Mutating a minibinder against a Rhodobacterales amidase

The target is an amidase from Rhodobacterales, possibly just one domain of it.

Target sequence: MRRTTTTTIALCIATAAFADGARTIQHIECASYAELSRLPLARIEGASRANADADRLRDAHMAEALKLGVPLVEKDSGFPGFMKSRPVGGSAEAGIGYFLGSVVTTEQDLFELLHGASPTRGQSLDDRFERLADWYRLRSAEMTSSYEVAGCIDLF

Starting binder: MSRREISADEFIERYKDDDAFIAFVQLMSKKFERLNGDDELMEAFIDRFLDRYRVDEDLDEEELEAIEMILKVLFEEAKRKYEERER

Predicted starting complex, target first:
């Protein structure tokens, strides 16, 4: 039983049988890095420009993911629909949006396991801001690195 | 298919050829690889994922068991790859 399951999962990992499905996931993965590279504290120097760049990249990846992925989701009611709640009457586009949300949250969890959760305490308001800003700067730097290592710009 | 009383093996067999399932497995495999073979981090990652998944999805206990089985296989595969690089 366990060896049969391990073989099936290993085969899934090694499968390169569908270009559109793999490319859809690559774009969603890349969109998640762009999303998490944002600096959501407006007082961080350079945040507005960094966020505009991040939003542009996230949106570009999602446009490709939607183009490639809608036929995948519509092909059956399968794994994404079964494993993710959909709004009643949800579209394939809504399903891909939920999937991006799941991937972003999963990547955030991974970052927190590696680097710690966002600080919630400080001895003063300035101290709390600086600690939280540093945490977001670290997240932004790590997600930018992950974006580059994944070769995300080359998917276009 | 019935979302109730489905065994983990039946779940995996049902979806093994589904493009979205395969893509999900590949995505999650890559995330486990970034944990650098750290058993405690990988176990914590599984626990966080399952806790969120239980809240976010309408899955019964057997379906959740199937997801946990998949994640544990991905854990072991990532650990095997890490150990090969460290030899």
């Amino acid at each position: 039983m366990r060896r049969t399951t391990t073989t099936t999962i290993a085969l899934c990992i090694a499968t390169a049988a569908f270009a559109d499905g793999a490319r859809t996931i690559q774009h969603i993965e890349c969109a998640s890095y762009a999303e998490l590279s944002r600096l959501p504290l407006a007082r961080i120097e350079g945040a507005s420009r960094a966020n505009a760049d991040a939003d542009r990249l996230r949106d570009a990846h999602m446009a490709e993911a939607l183009k490639l992925g809608v036929p995948l989701v519509e092909k059956d009611s399968g794994f994404p629909g079964f494993m993710k709640s959909r709004p009643v009457g949800g579209s394939a586009e809504a399903g891909i949006g939920y999937f991006l949300g799941s991937v972003v949250t999963t990547e955030q969890d991974l970052f927190e396991l590696l680097h710690g959760a966002s600080p919630t305490r400080g001895q003063s308001l300035d101290d709390r801001f600086e600690r939280l800003a540093d945490w977001y700067r670290l997240r932004s730097a790590e997600m930018t690195s992950s974006y580059e290592v994944a070769g995300c710009i080359d998917l276009f | 298919m019935s979302r109730r009383e489905i065994s983990a093996d039946e779940f995996i067999e049902r979806y093994k050829d589904d493009d979205a399932f395969i893509a999900f497995v590949q995505l999650m495999s890559k995330k486990f690889e970034r944990l650098n073979g750290d058993d405690e981090l990988m176990e914590a990652f599984i626990d966080r994922f399952l806790d969120r998944y239980r809240v976010d999805e309408d899955l019964d206990e057997e379906e959740l068991e199937a997801i946990e089985m998949i994640l544990k296989v991905l854990f072991e595969e990532a650990k095997r790859k890490y150990e090969e690089r460290e030899r």

All structures and binding effects described here were computed, and none was measured in an experiment.

The first trial was Phe11→Met in the binder's first helix, where the ring rested against target Phe79 and Met83. Predicted binding was about the same, so the starting sequence remained the working design. Methionine touched only Phe79, suggesting that a flexible hydrophobic chain can stand in for the ring here.

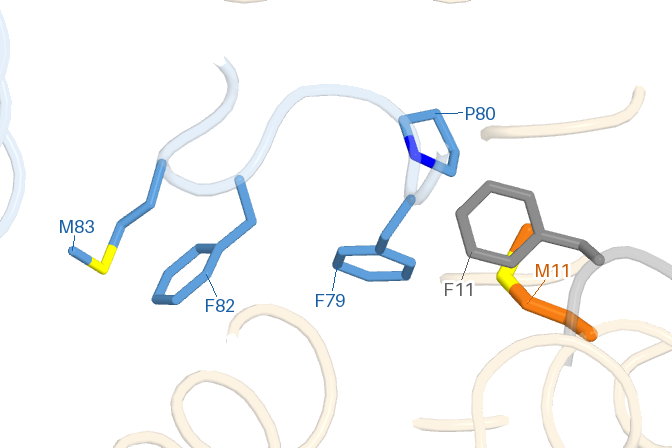
Phe11→Met near target Phe79, Pro80, Phe82 and Met83, with the old side chain gray, the new one orange and the target's residues blue. Only one of the repeated predictions is pictured each time, with dashes for its possible hydrogen bonds; the text goes by what most predictions agree on, which may be fewer bonds.

Trial 2, Arg34→Ile in the second helix, replaced an arginine that formed a salt bridge with target Glu107 and lay against target Leu110. The result was a much poorer predicted binder, and it was dropped. Isoleucine only grazed target Leu110 and Leu114. Arginine offers both a long nonpolar stem and a charged tip, and a short, branched residue probably supplies neither the reach nor the charge.

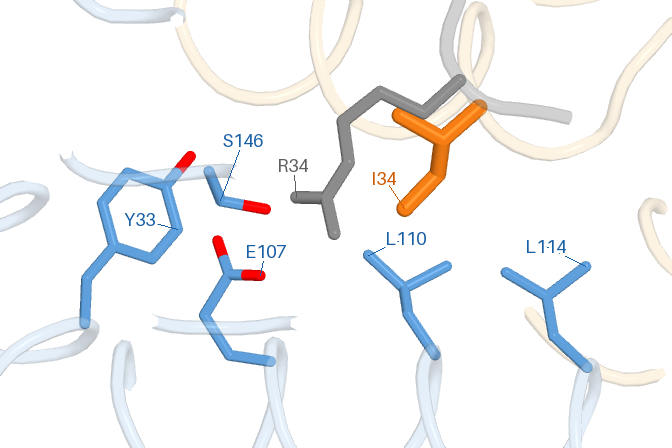
Arg34→Ile with target Glu107, Leu110 and Leu114.

Trial 3 was Lys31→His + Leu41→Phe. Binder Lys31 paired with target Glu107 and touched Thr106 and Leu110, while Leu41, in the third helix, sat on target Leu113. By the model, this variant was far less likely to bind, and it was discarded. It could not be placed reliably on the target, so there were no new contacts to interpret. Shorter, mostly uncharged histidine is an unlikely substitute in the salt bridge, but either mutation could be responsible.

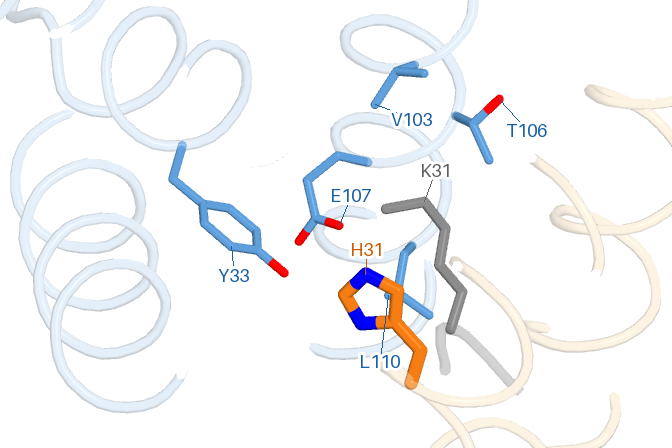
Lys31→His, overlaid on the earlier design's pose, with target Thr106, Glu107 and Leu110.

Trial 4 combined Lys16→Ile + Arg34→Phe, changing a first-helix lysine that touched target Thr8 and the arginine paired with target Glu107. A large predicted loss ruled the pair out. Ile16 met target Cys12 instead, and Phe34 kept the Leu110 contact without the salt bridge. Along with trial 2, this suggests that hydrophobic contact alone is not enough at position 34, though Ile16 may have contributed.

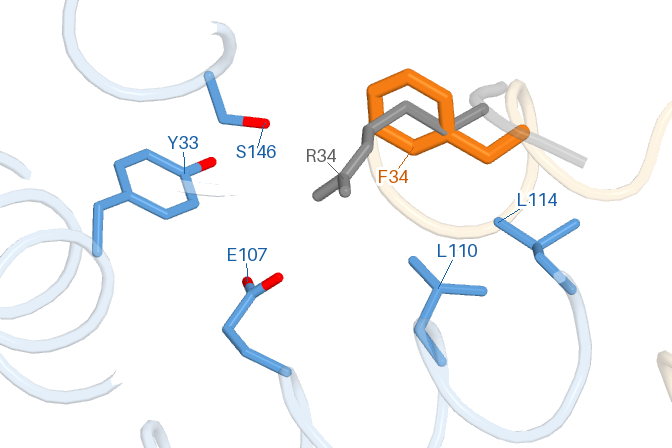
Arg34→Phe with target Glu107, Leu110 and Leu114.

In trial 5, Leu35→Tyr altered another second-helix residue resting on target Leu110. This was a far poorer predicted binder and was not kept. Tyrosine still touched Leu110, but binder Lys31 lost target Thr106, and binder Arg48 lost its salt bridge to target Glu112. The larger ring may have disturbed how the neighboring side chains settled.

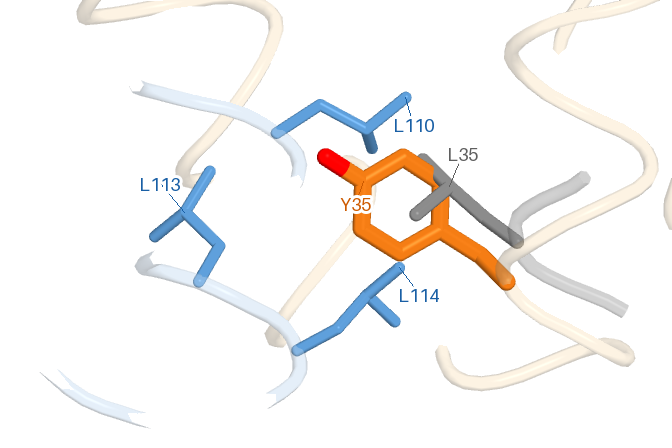
Leu35→Tyr with target Leu110, Leu113 and Leu114.

Trial 6 made two second-helix mutations, Asp19→Leu + Leu27→Tyr. The aspartate touched target Leu72 and paired with Lys75, and the leucine contacted target Ile25, Glu29 and Val103. The prediction hardly moved, and the working design stayed. Leu19 gave up the salt bridge, while Tyr27 left Ile25 but reached target Phe82 and Thr106 and hydrogen-bonded to Glu107. These changes may have offset each other, or may each have mattered little.

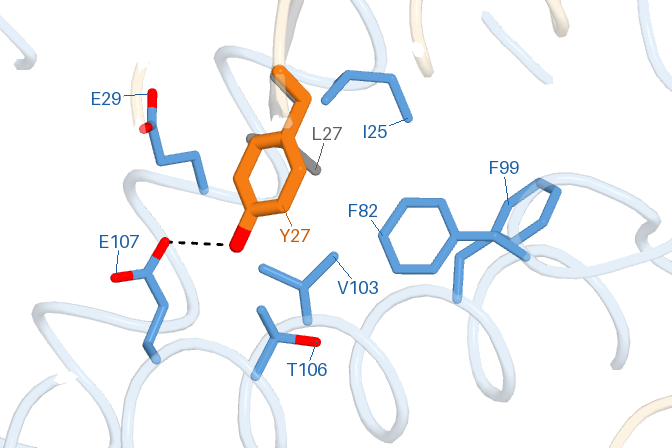
Leu27→Tyr with target Ile25, Glu29, Phe82, Val103, Thr106 and Glu107.

Trial 7 was Phe45→Trp in the third helix, whose phenylalanine lay across target Thr106, Leu110 and Leu113. The model rated it much less likely to bind, so Phe45 stayed. Tryptophan kept all those neighbors and added target Asp109, so the contacts alone do not explain the loss. The spot may be too snug for a bigger ring.

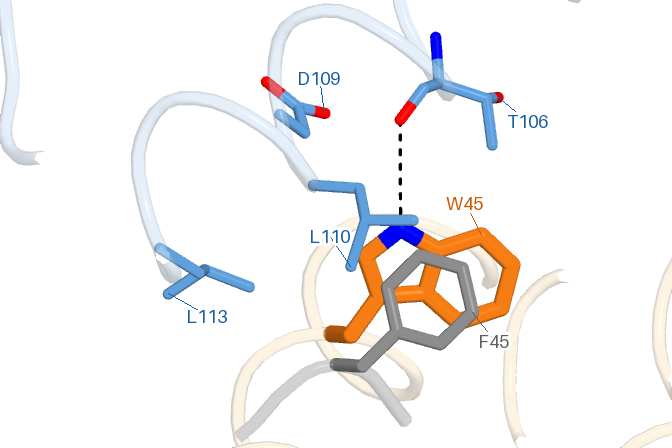
Phe45→Trp with target Thr106, Asp109, Leu110 and Leu113.

Trial 8 paired Asp18→Asn + Lys31→Ile. The aspartate, in a binder loop, sat near the like charge of target Asp76, and the lysine bridged to target Glu107. The pair brought a large predicted loss and was rejected. The binder shifted on the target, Asn18 merely brushed target Ser77 and Gly78, and Ile31 retained only Leu110. Any relief from charge repulsion was plausibly outweighed by losing the lysine's contacts, although neither mutation was tried alone.

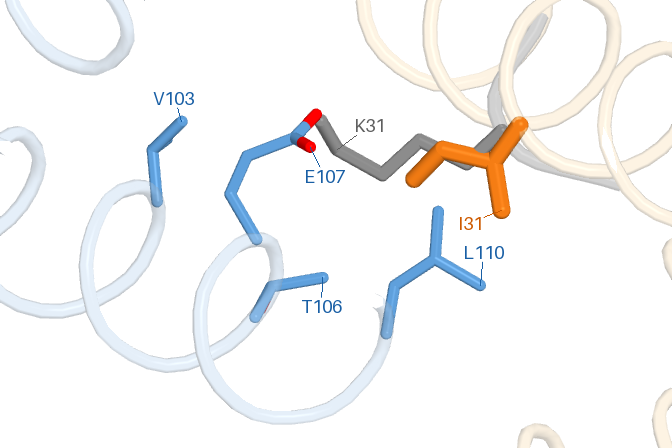
Lys31→Ile with target Thr106, Glu107 and Leu110.

Trial 9, Arg34→Glu + Glu63→Gln, changed the arginine at target Glu107 and a fourth-helix residue with no lasting target contact. It too gave a much poorer predicted binder and was set aside. The pose shifted, with Glu34 close to the negative Glu107 and Gln63 just skimming target Pro80. Turning attraction into repulsion is the likely cause, which fits the losses with the other replacements for Arg34.

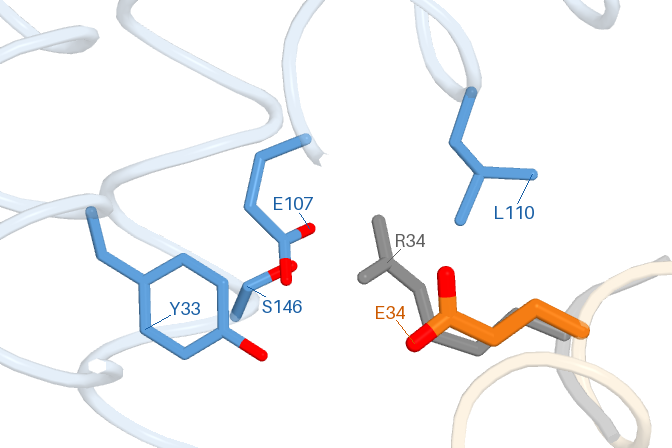
Arg34→Glu with target Tyr33, Glu107 and Leu110.

Trial 10 was Phe45→Tyr + Glu76→Ala, involving the ring on target Thr106, Leu110 and Leu113 and a fourth-helix glutamate with no regular target partner. The outcome was a predicted loss, so neither was adopted. Tyr45 hydrogen-bonded to the Thr106 backbone, but binder Arg52 lost its own hydrogen bond to that threonine. As with tryptophan, enlarging the ring may have spoiled a close fit, though Ala76 could have acted indirectly.

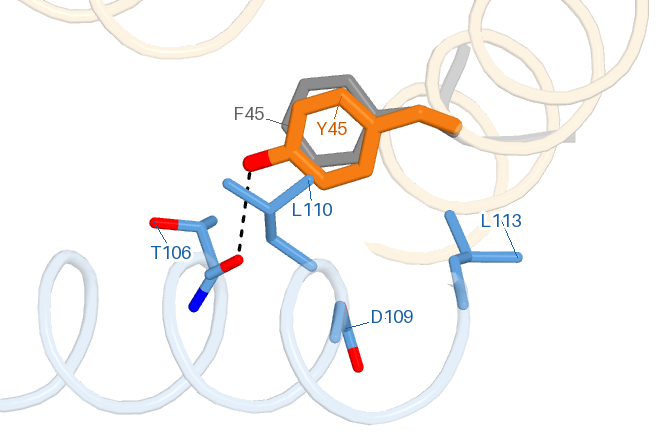
Phe45→Tyr with target Thr106, Asp109, Leu110 and Leu113.

Trial 11, Ala23→Gly, removed a second-helix methyl group that touched target Ile25. This made a better predicted binder, which became the working design. Glycine itself scarcely met target Ala22 and Ile25, but binder Asp19, one turn away, gained hydrogen bonds to the backbone of target Asp20 and Gly21. Glycine usually costs a helix some stability, yet here it may have let the two surfaces approach more closely.

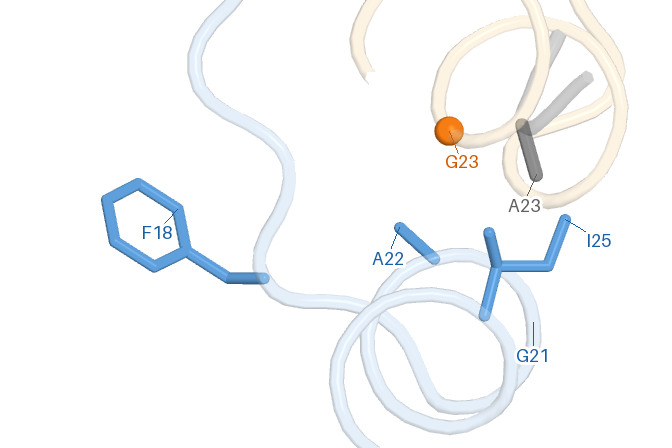
Ala23→Gly with target Gly21, Ala22 and Ile25.

Trial 12 added Ile12→Asn + Lys31→Arg to the Gly23 design. First-helix Ile12 lay against target Thr5, Thr8 and Ile9, and Lys31 still contacted target Thr106, Glu107 and Leu110. By the model, the variant was less likely to bind, and it went no further. Arg31 preserved the salt bridge and added a hydrogen bond to the backbone of target Val103, whereas Asn12 kept only Ile9. Lost hydrophobic packing at position 12 is a reasonable suspect, but arginine cannot be cleared.

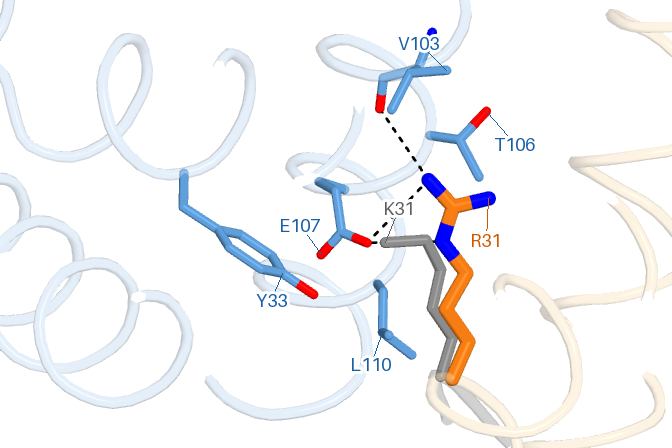
Lys31→Arg with target Val103, Thr106, Glu107 and Leu110.

Trial 13 was Asp9→Glu + Leu27→Met. In the working design, first-helix Asp9 touched target Met1 and hydrogen-bonded to Thr5, while Leu27 contacted target Ile25 and Glu29. The pair produced a predicted gain, and both joined Gly23 in the working design. Glu9 had only faint contact with target Arg2 and Thr5, but Met27 also reached target Val103, and binder Phe24 met target Met83. Flexible methionine may fill this site better, although the credit belongs to the pair.

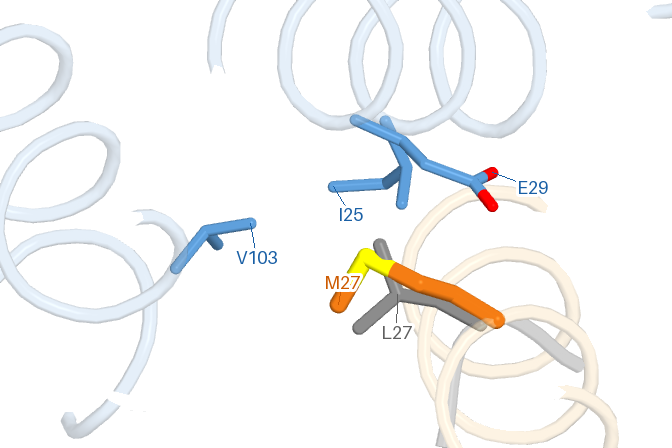
Leu27→Met with target Ile25, Glu29 and Val103.

Trial 14 tried Gln26→Arg + Leu41→Lys. Second-helix Gln26 hydrogen-bonded to the backbone of target Cys12, Ile13 and Thr15, and Leu41 rested on target Leu113. Predicted binding was essentially unchanged, and neither was carried forward. Arg26 kept the bonds to Ile13 and Thr15, and Lys41 still touched Leu113, presumably through its nonpolar stem.

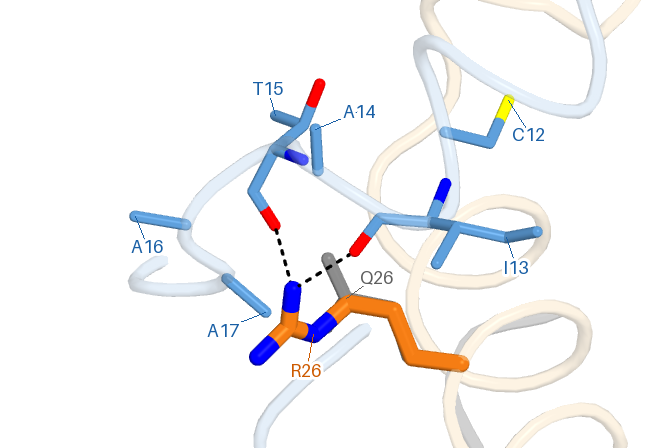
Gln26→Arg with target Cys12, Ile13 and Thr15.

Trial 15 took Gln26→Arg alone, replacing the same backbone-binding glutamine. The variant was about as likely to bind, by the model, so Gln26 remained. Arginine again donated hydrogen bonds to target Ile13 and Thr15, suggesting that either long donor serves. The result also implies that Lys41 had little effect in trial 14.

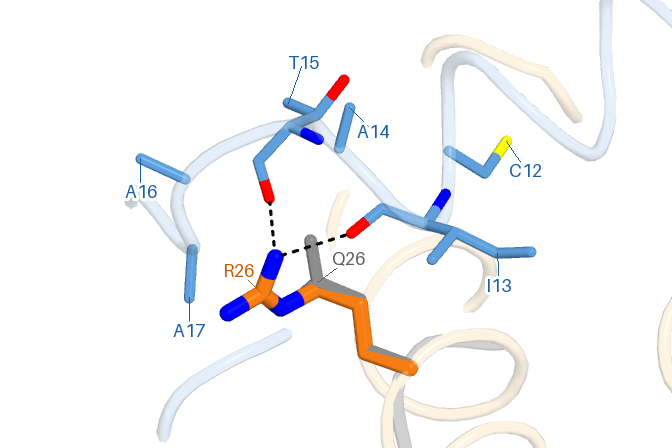
Gln26→Arg on its own, with target Cys12, Ile13 and Thr15.

Trial 16 was Ala20→Val + Ile22→Val in the second helix. Ala20 touched target Gly21 and Phe79, and Ile22 touched target Cys12 and Thr15. There was no clear predicted gain or loss, so the working design stood. Val20 traded Phe79 for target Ile25 and Phe82, while Val22 kept both partners. Modest changes in hydrophobic size appear to be tolerated here.

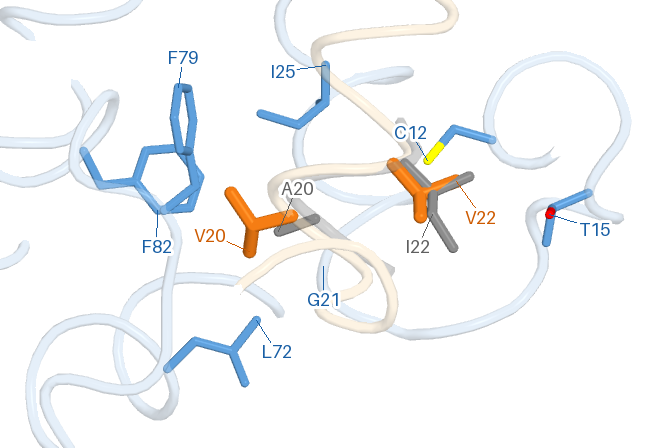
Ala20→Val + Ile22→Val with target Cys12, Thr15, Gly21, Ile25, Phe79 and Phe82.

The best design overall came from trial 13 and carried Asp9→Glu + Ala23→Gly + Leu27→Met. It was a far better predicted binder than the start, with a confidently modelled interface.

Final binder: MSRREISAEEFIERYKDDDAFIGFVQMMSKKFERLNGDDELMEAFIDRFLDRYRVDEDLDEEELEAIEMILKVLFEEAKRKYEERER

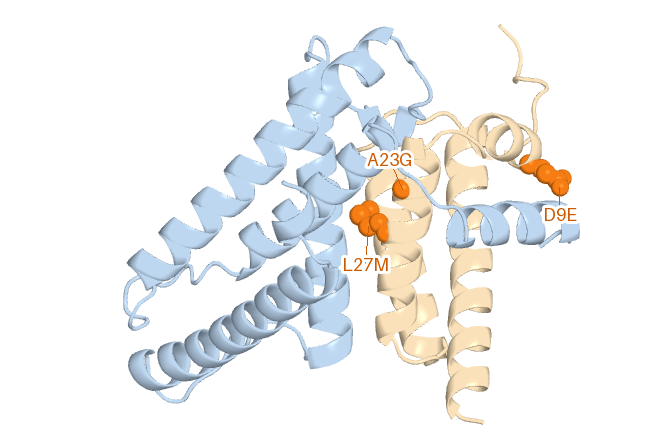
The whole final complex, with the target pale blue, the binder pale orange and the side chains that differ from the start as orange spheres.

Against this target, the predictions favor a close fit to the helix running from Thr106 to Leu114. Binder positions 31 and 34 do best with long, positive side chains, lysine and arginine respectively, that pair with target Glu107 while lying on Leu110. The evidence is firmest for Arg34, since position 31 was never changed alone. Leu35 and Phe45 cover the neighboring target leucines. Binder Arg48 and Arg52 pair with target Asp109, and Arg48 also with Glu112, though neither arginine was varied.

Elsewhere, the predictions favor glycine at binder position 23, which seems to let Asp19 reach the target backbone, and Met27, in combination with Glu9, against target Ile25 and Val103. Position 26 accepts glutamine or arginine as a hydrogen-bond donor, and position 12 is probably best kept hydrophobic. Positions 11, 20 and 22 tolerate conservative hydrophobic swaps. The changes to avoid are removing or reversing the positive charges beside target Glu107 and putting bulkier rings at binder positions 35 or 45, even where they add contacts.